Recognition of a pectinesterase inhibitor by an antibody Fv

The starting design is an antibody Fv that lies across a helical face of a pectinesterase inhibitor 12-like protein from Typha. Nothing here has been assayed; the structures and all effects on binding are a model's predictions.

Target sequence: MTRAKSEVRKILKAETMNHYVKSCLETCRNLYSDCISTLADSIKAIKSGRYEDAKIWISSAVDAPGTCEDGFKEGSLKSPLTKDNGALFNLTAIALAVTSLL

Starting design: VH: QVQLVQSGAEVKKPGASVKVSCKASGYSYRWRQLSWVRQAPGQGIEWMGWIWMNIGITNYAQKVQGRVTMTTDRSTSTAYMDLRSLRSDDTAVYYCARLLLYALPGSGSGDRGFVWGQGTTVTVSS VL: DVVMTQSPLSLPVTLGQPASISCRSSQSLVYSRGYNFLNWFQQRPGQSPRRLIYKVSNRASGVPDRFSGSGSGTDFTLKISRVEAEDVGFYYCMQTLKLPLTFGGGTKVEIK

Backbone model:
Amino acid sequence: MTRAKSEVRKILKAETMNHYVKSCLETCRNLYSDCISTLADSIKAIKSGRYEDAKIWISSAVDAPGTCEDGFKEGSLKSPLTKDNGALFNLTAIALAVTSLL
Amino acid sequence: QVQLVQSGAEVKKPGASVKVSCKASGYSYRWRQLSWVRQAPGQGIEWMGWIWMNIGITNYAQKVQGRVTMTTDRSTSTAYMDLRSLRSDDTAVYYCARLLLYALPGSGSGDRGFVWGQGTTVTVSS
Amino acid sequence: DVVMTQSPLSLPVTLGQPASISCRSSQSLVYSRGYNFLNWFQQRPGQSPRRLIYKVSNRASGVPDRFSGSGSGTDFTLKISRVEAEDVGFYYCMQTLKLPLTFGGGTKVEIK
């Protein structure tokens, strides 16, 4: 009885985590897709001299990895994407810094 | 819960400066921007600028360019907005705000990518 | 700067009836792939603002489905299909396509 009740509670918690984790991963996938598109548009803006447009669009991309991580933190979960999000943040932050000098 | 807690009200004379603090709690702001906005009595909301907490990059609105400095102290998760050469039309409620460009997944308490501090009233009078 | 113009400035509405708020930008908010970076947020009396809508029509987490956003280019609309007492307060549009970030002048929704 007690062991069975314990196993049921573990299963229910795992199912809840799976649903929320899936939601977080889908959110991150959408953020990454938007990030790729936004950076491509930023390159076009820079080539045409629209530096202020590029700044806010790159800023949107810088915001994406943190938004992905925060979804996991809101659910008290360890993100499986922290290393990738860290790398993405560093690259987009460099892009923002360079663009801010233009 | 993400919270932004600001310093208290200030009364200043024209020509002085004011420094408003905004302490972030709830979780890390290292990868985040924090905006400063203000609302003068009976007026709309005006964005003053933002700062990226981890890297210190800022963008200021042209209206306040040259008079504003935004800084952070990462060890305390606190942002600061310093506005110099105050004029009577700087009288306003000043807010720090987390204005993420994307929504976060829900956890039951609404969109935590959009959070404002309680406001800091700055009155500039002779 | 992108000027955001809201109308009406005051919107008295009967409980259970629809409400509609307009926001017009001085410049197109169309992104290169047709996206518009237009947000709506609500400030209830005595409370901090909350986001209702991002990217024109996407409801933020925890926002009831009676709220909807529409529009493209320079003309955008926030609709409340059936106004409830808790919907009293100020509503603002905000554009995030260009710096500086700019806001509409606000619309006060009140029960008549």

Heavy- and light-chain residues carry the prefixes H: and L:, and target residues carry none. Numbering runs sequentially along each chain and follows no antibody scheme.

In the first heavy loop, H:W31 lies against P65, G66, E69 and F89, while H:R32 forms salt bridges with D63 and D70. The second loop covers a nonpolar patch comprising V62, F89, A93, L96 and A97, and the third runs past S60 and D63 toward E74. The light chain packs against I56 and W57 and makes polar contacts with D34, D41 and D53.

The first mutant combines Y to M at position H:27, S to I at position H:28 and K to R at position L:98. When introduced into this binder, these mutations have essentially no predicted effect on binding. Arginine preserves the positive charge and the salt bridge to D53, while the new heavy-chain residues merely graze K73 and E69. The starting design remains the best design so far.

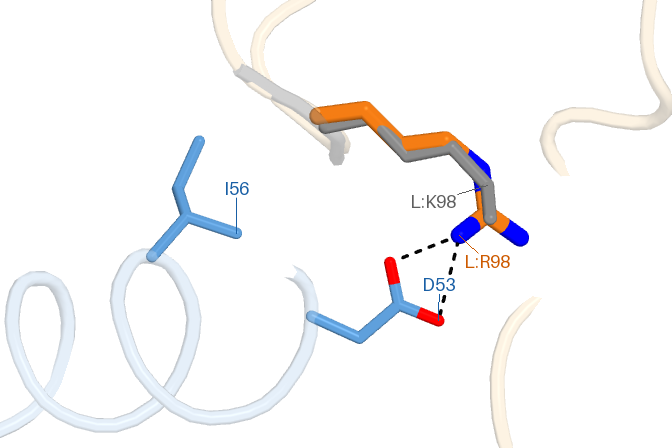
K to R at position L:98 near D53 and I56, with the old side chain gray, the new one orange and target residues blue. Only one of the repeated predictions is pictured each time, with dashes for its possible hydrogen bonds; some don't hold up in repeat predictions, and the text doesn't count them.

With S to T at position H:28, L to F at position H:101 and Y to A at position H:102 in place, the binder is predicted to outbind the best design so far. The tyrosine lay against L31 and D34 and hydrogen-bonded to S60; alanine settles against D63 and A64 instead. Phenylalanine gives up leucine's backbone hydrogen bond to D63, and threonine only brushes D70 and K73. A small residue at H:102 may let the loop sit closer to the helix, though this mutant cannot apportion credit. All three mutations are carried forward.

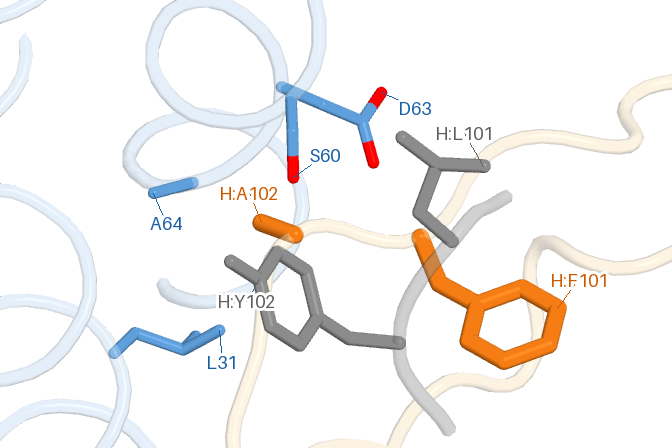
Y to A at position H:102 and L to F at position H:101 near L31, S60, D63 and A64, with the old binder laid onto the new pose.

The variant with L to V at position L:99 is a weaker predicted binder than the best design so far. Both side chains pack against I56, so the direct contacts offer little explanation, although valine's shorter reach may loosen the fit. Leucine stays.

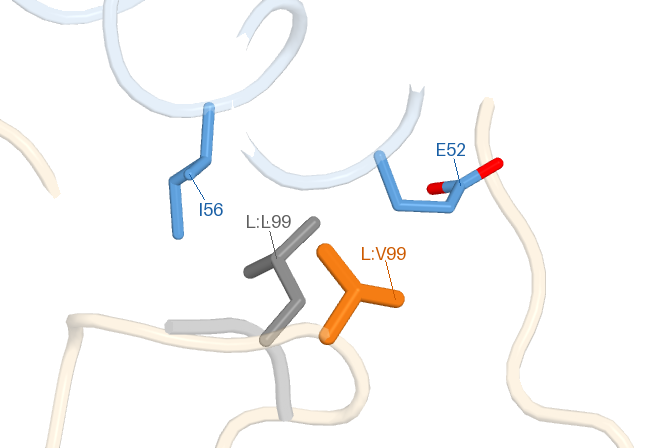
L to V at position L:99 near E52 and I56.

Introduced together, R to Y at position H:32, S to L at position H:107 and K to Y at position L:98 are predicted to impair binding. The arginine paired with D63 and D70 and hydrogen-bonded to G66 and T67, whereas tyrosine holds no lasting contact. L:98 also loses its salt bridge to D53. The new leucine packs against S60, D63 and T67, but apparently cannot offset removing two positive charges from an acidic face. The mutant is discarded.

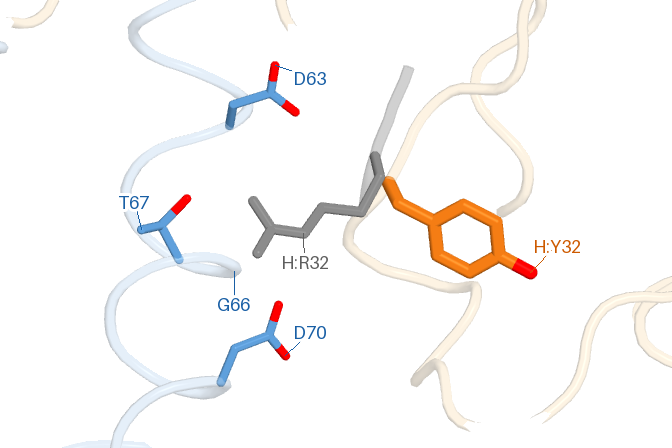
R to Y at position H:32 near D63, G66, T67 and D70.

With I to T at position H:57, L to F at position H:100 and L to N at position L:101, the binder is expected to underperform the best design so far. Threonine abandons the packing of isoleucine against L96 and A97, phenylalanine trades I56 and S59 for S60, and asparagine, like leucine, only skims I56. L:L97 also lets go of W57. Lost nonpolar contact is a plausible cause, and none of the mutations is kept.

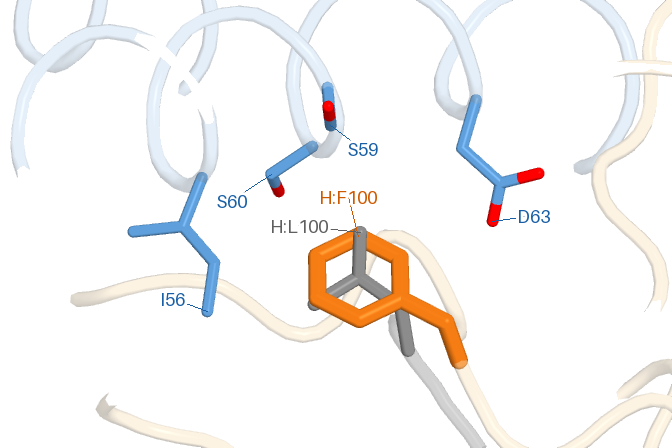
L to F at position H:100 near I56, S59, S60 and D63.

The variant reverting F to L at position H:101 is much like the best design so far in predicted binding. Leucine packs against S59, S60 and D63 and restores the backbone hydrogen bond to D63, but the light chain loses hydrogen bonds to T38 and W57. Phenylalanine stays, although the earlier gain probably owes more to its companion mutations.

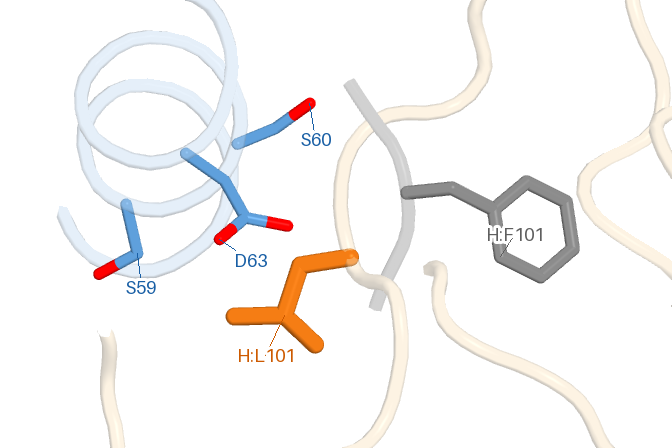
F to L at position H:101 near S59, S60 and D63.

When introduced into this binder, W to N at position H:52, S to G at position H:107 and S to N at position L:32 severely impair predicted binding. The tryptophan covered S59, V62, D63 and L96, H:S107 made only glancing contacts, and L:S32 hydrogen-bonded to D41. The mutant cannot be placed reliably on the target, so its contacts are unknown. A small polar residue facing V62 and L96 is one suspect. The mutant is rejected.

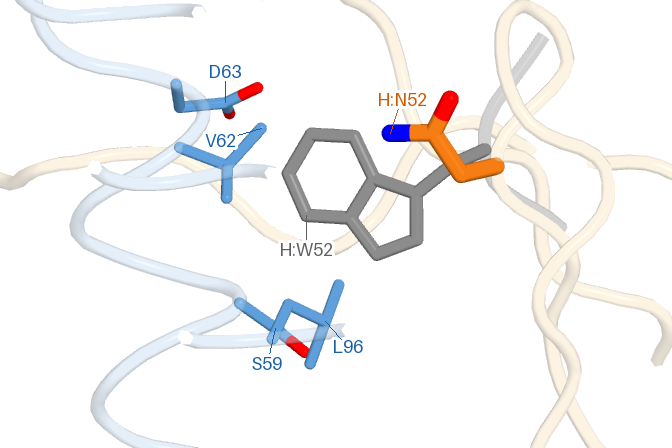
W to N at position H:52, shown with S59, V62, D63 and L96.

Carrying W to M at position H:31, S to W at position H:107 and L to I at position L:97, the binder appears in the model to fall short of the best design so far. Methionine retains none of the broad ring's steady contacts around G66 and F89, and isoleucine loses the packing and backbone hydrogen bond to W57. The new tryptophan finds Y20, C24, T27 and G71, seemingly too little compensation. These mutations are dropped.

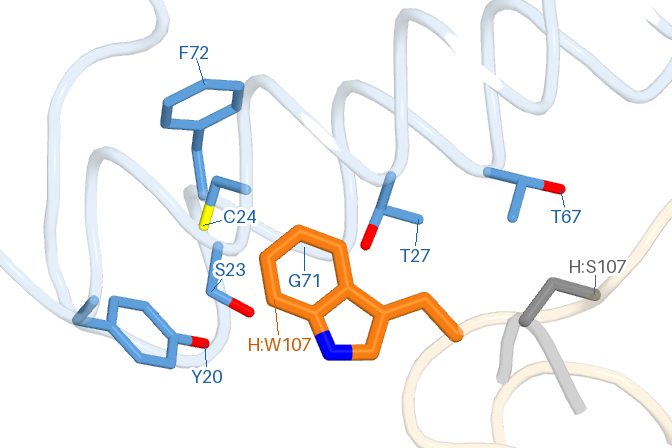
S to W at position H:107 near Y20, C24, T27 and G71, with the old binder laid onto the new pose.

The variant with W to I at position H:52, L to I at position H:100 and P to S at position H:105 is a stronger predicted binder than the best design so far. H:I52 keeps V62 and L96, releases S59 and D63, and reaches F89, so its aliphatic side chain now meets only nonpolar partners. H:I100 keeps I56 and exchanges S59 for S60, while serine grazes D34 where proline made no steady contact. The better chemical match at H:52 may contribute, but it is not isolated. All three mutations are adopted.

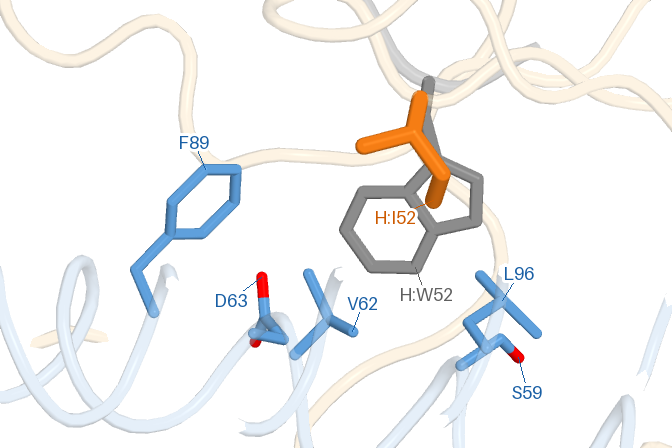
W to I at position H:52 near S59, V62, D63, F89 and L96.

On its own, I to Y at position H:52 impairs binding in the prediction. Tyrosine still meets V62 and F89 but loses L96, and neighboring H:I55 comes away from A93. The patch seems better served by a compact nonpolar side chain than by a ring, and isoleucine is retained.

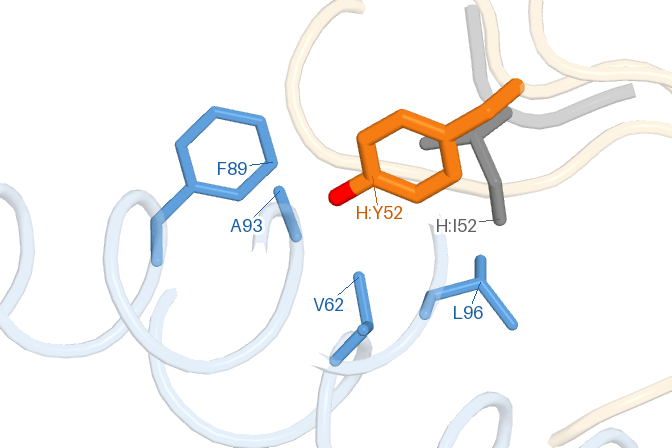
I to Y at position H:52 near V62, F89, A93 and L96.

With I to L at position H:57, G to V at position H:108 and Y to L at position L:31, the binder is expected to roughly match the best design so far. H:57 still packs against L96 and A97, and H:108 stays clear of the target. L:31 loses its hydrogen bond to D41 but keeps W57, suggesting that this bond is dispensable. The mutations are not taken up.

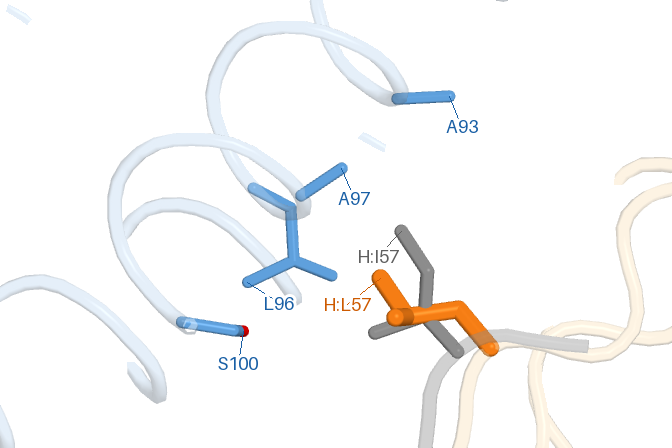
I to L at position H:57 near A93, L96, A97 and S100.

The variant with I to W at position H:100, F to P at position H:101 and L to V at position L:97 is predicted to be a far weaker binder. Tryptophan leaves I56 for S60 and D63, valine loses its hold on W57, and H:A102 no longer packs against D63. Proline, like the phenylalanine, makes little contact, but its constrained backbone and the bulky tryptophan may distort the loop. The best design so far stands.

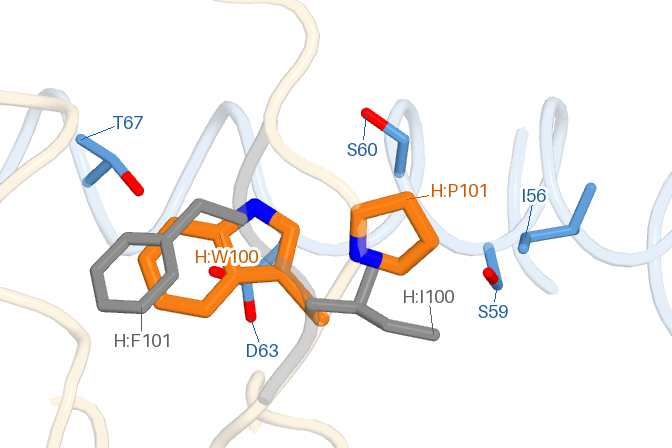
I to W at position H:100 and F to P at position H:101 near I56, S59, S60 and D63.

Introducing N to S at position H:59, A to V at position H:102 and L to F at position H:104 weakens predicted binding. H:59 is marginal before and after. Valine touches D63 but lacks alanine's backbone hydrogen bond to it and its contact with A64, while H:104 moves from N30 and L31 to T38. H:R32 also loses G66. The larger residues may displace the third loop, and the mutant is set aside.

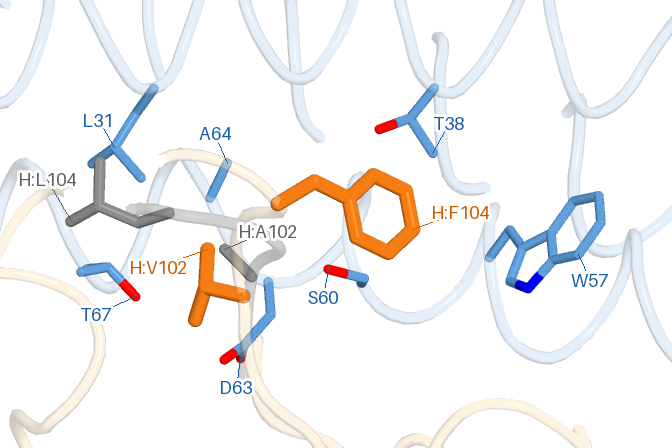
A to V at position H:102 and L to F at position H:104 near L31, T38, D63 and A64.

With Y to L at position H:27 alone, the binder is computed to outbind the best design so far. Tyrosine had no steady contact, and leucine just grazes K73, as methionine did in the first mutant without a net gain. The contacts do not explain this result; an effect on loop shape is possible. The mutation is carried forward.

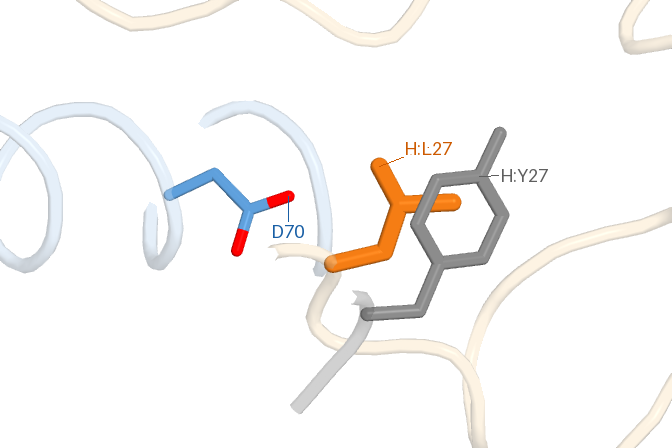
Y to L at position H:27, shown with D70.

The variant with F to Y at position H:101, D to N at position H:111 and L to Y at position L:99 is expected to bind more weakly than the best design so far. Asparagine removes a negative charge near D63, and L:Y99 adds K55 and a hydrogen bond to S59 while keeping I56. However, H:101 loses the backbone hydrogen bond it now makes to S60, and both H:W50 and H:I100 come off I56. The ring at L:99 may crowd these neighbors. Nothing is kept.

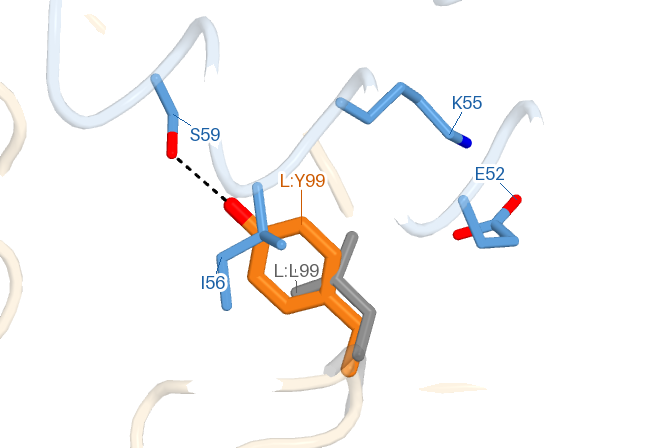
L to Y at position L:99 near E52, K55, I56 and S59.

Together, I to Y at position H:52, M to L at position H:53 and S to G at position L:32 greatly impair modelled binding. This time tyrosine hydrogen-bonds to S59 and keeps V62 and L96, but both it and H:I55 lose F89. Glycine forfeits serine's hydrogen bond to D41, and neither residue at H:53 makes steady contact. Again tyrosine seems to disturb the nonpolar packing, though the other mutations may share the blame. The mutant is rejected.

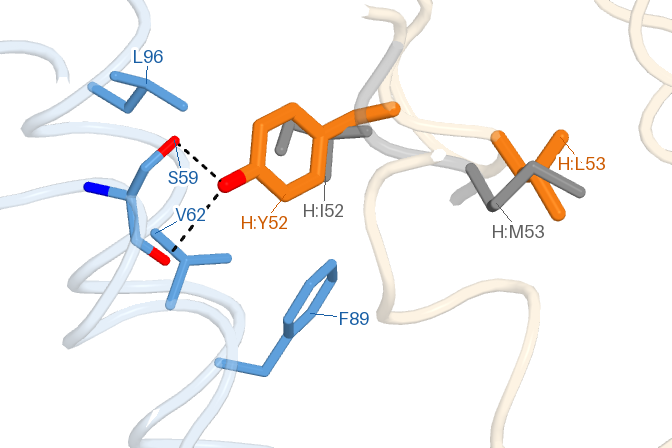
I to Y at position H:52 and M to L at position H:53, shown with S59, V62, F89 and L96.

With L to G at position L:101, the binder is predicted to fall far behind the best design so far. The leucine only skims I56, yet without it H:I100 loses I56 and S60, and H:W50 loses K55. It probably braces these heavy-chain residues from behind, which would also fit the earlier decline of the mutant carrying asparagine here. Leucine stays.

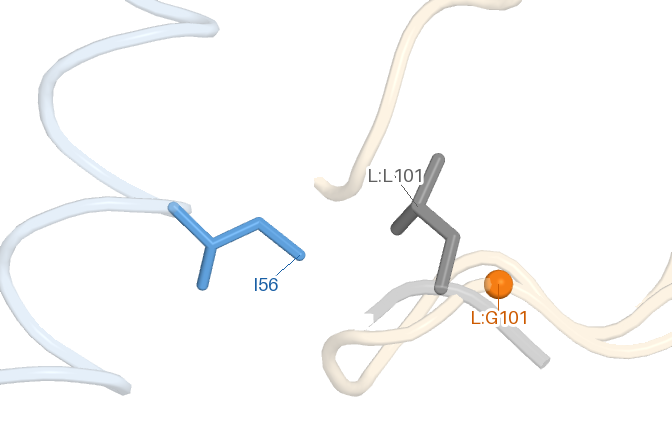
L to G at position L:101, shown with I56.

The variant reverting I to L at position H:100, F to L at position H:101 and A to Y at position H:102 is a far weaker predicted binder. H:100 keeps I56, but both leucines lose S60. Tyrosine reaches D34, T38 and S60 at the cost of alanine's hold on D63 and A64. Since leucine at H:101 was tolerated earlier, this supports a preference for a small residue at H:102 without proving it. The mutant is discarded.

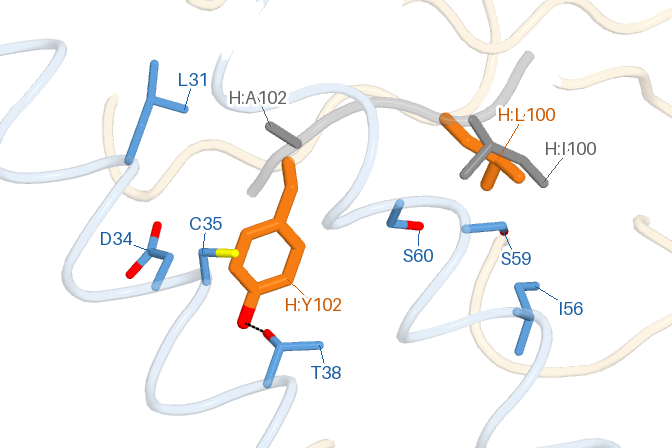
A to Y at position H:102 and I to L at position H:100 near D34, T38, I56 and S60.

The best design overall is therefore the one that acquired H:L27, and it also carries H:T28, H:I52, H:I100, H:F101, H:A102 and H:S105, with the light chain unchanged. It is predicted to bind far better than the starting design, with moderate confidence in the modelled interface.

Final design: VH: QVQLVQSGAEVKKPGASVKVSCKASGLTYRWRQLSWVRQAPGQGIEWMGWIIMNIGITNYAQKVQGRVTMTTDRSTSTAYMDLRSLRSDDTAVYYCARLIFAALSGSGSGDRGFVWGQGTTVTVSS VL: DVVMTQSPLSLPVTLGQPASISCRSSQSLVYSRGYNFLNWFQQRPGQSPRRLIYKVSNRASGVPDRFSGSGSGTDFTLKISRVEAEDVGFYYCMQTLKLPLTFGGGTKVEIK

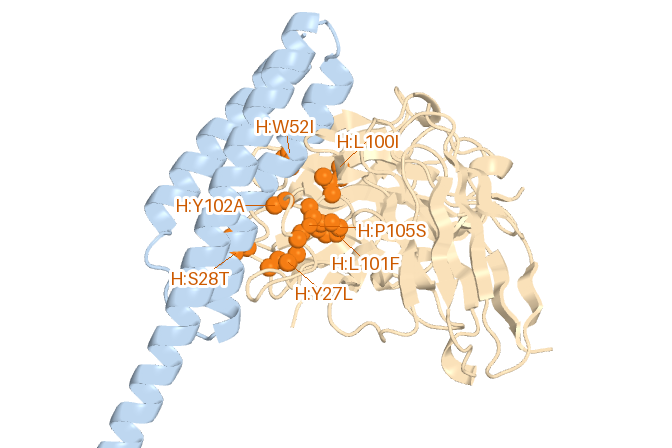
The whole final complex, with the target pale blue, the binder pale orange and side chains that differ from the start as orange spheres.

Against this target, the predictions favor aliphatic side chains on the patch formed by V62, F89, A93, L96 and A97: isoleucine at H:52 and H:55, and isoleucine or leucine at H:57. They favor a third heavy loop held close to I56, S60, D63 and A64, with isoleucine at H:100 and alanine at H:102. Leucines serve at L:97 and L:99, against W57 and I56, and also at L:101 and H:27, where direct contact is slight. Mainly on evidence from combined mutations, they also favor tryptophan at H:31, arginine at H:32 facing D63 and D70, a positive charge at L:98 facing D53, and serine at L:32 facing D41.

The predictions disfavor removing those positive charges, placing polar residues on the nonpolar patch, enlarging H:100 or H:102, putting proline at H:101, and shortening L:99 or L:101. A large side chain that adds contacts of its own often scores no predicted gain when its neighbors lose theirs.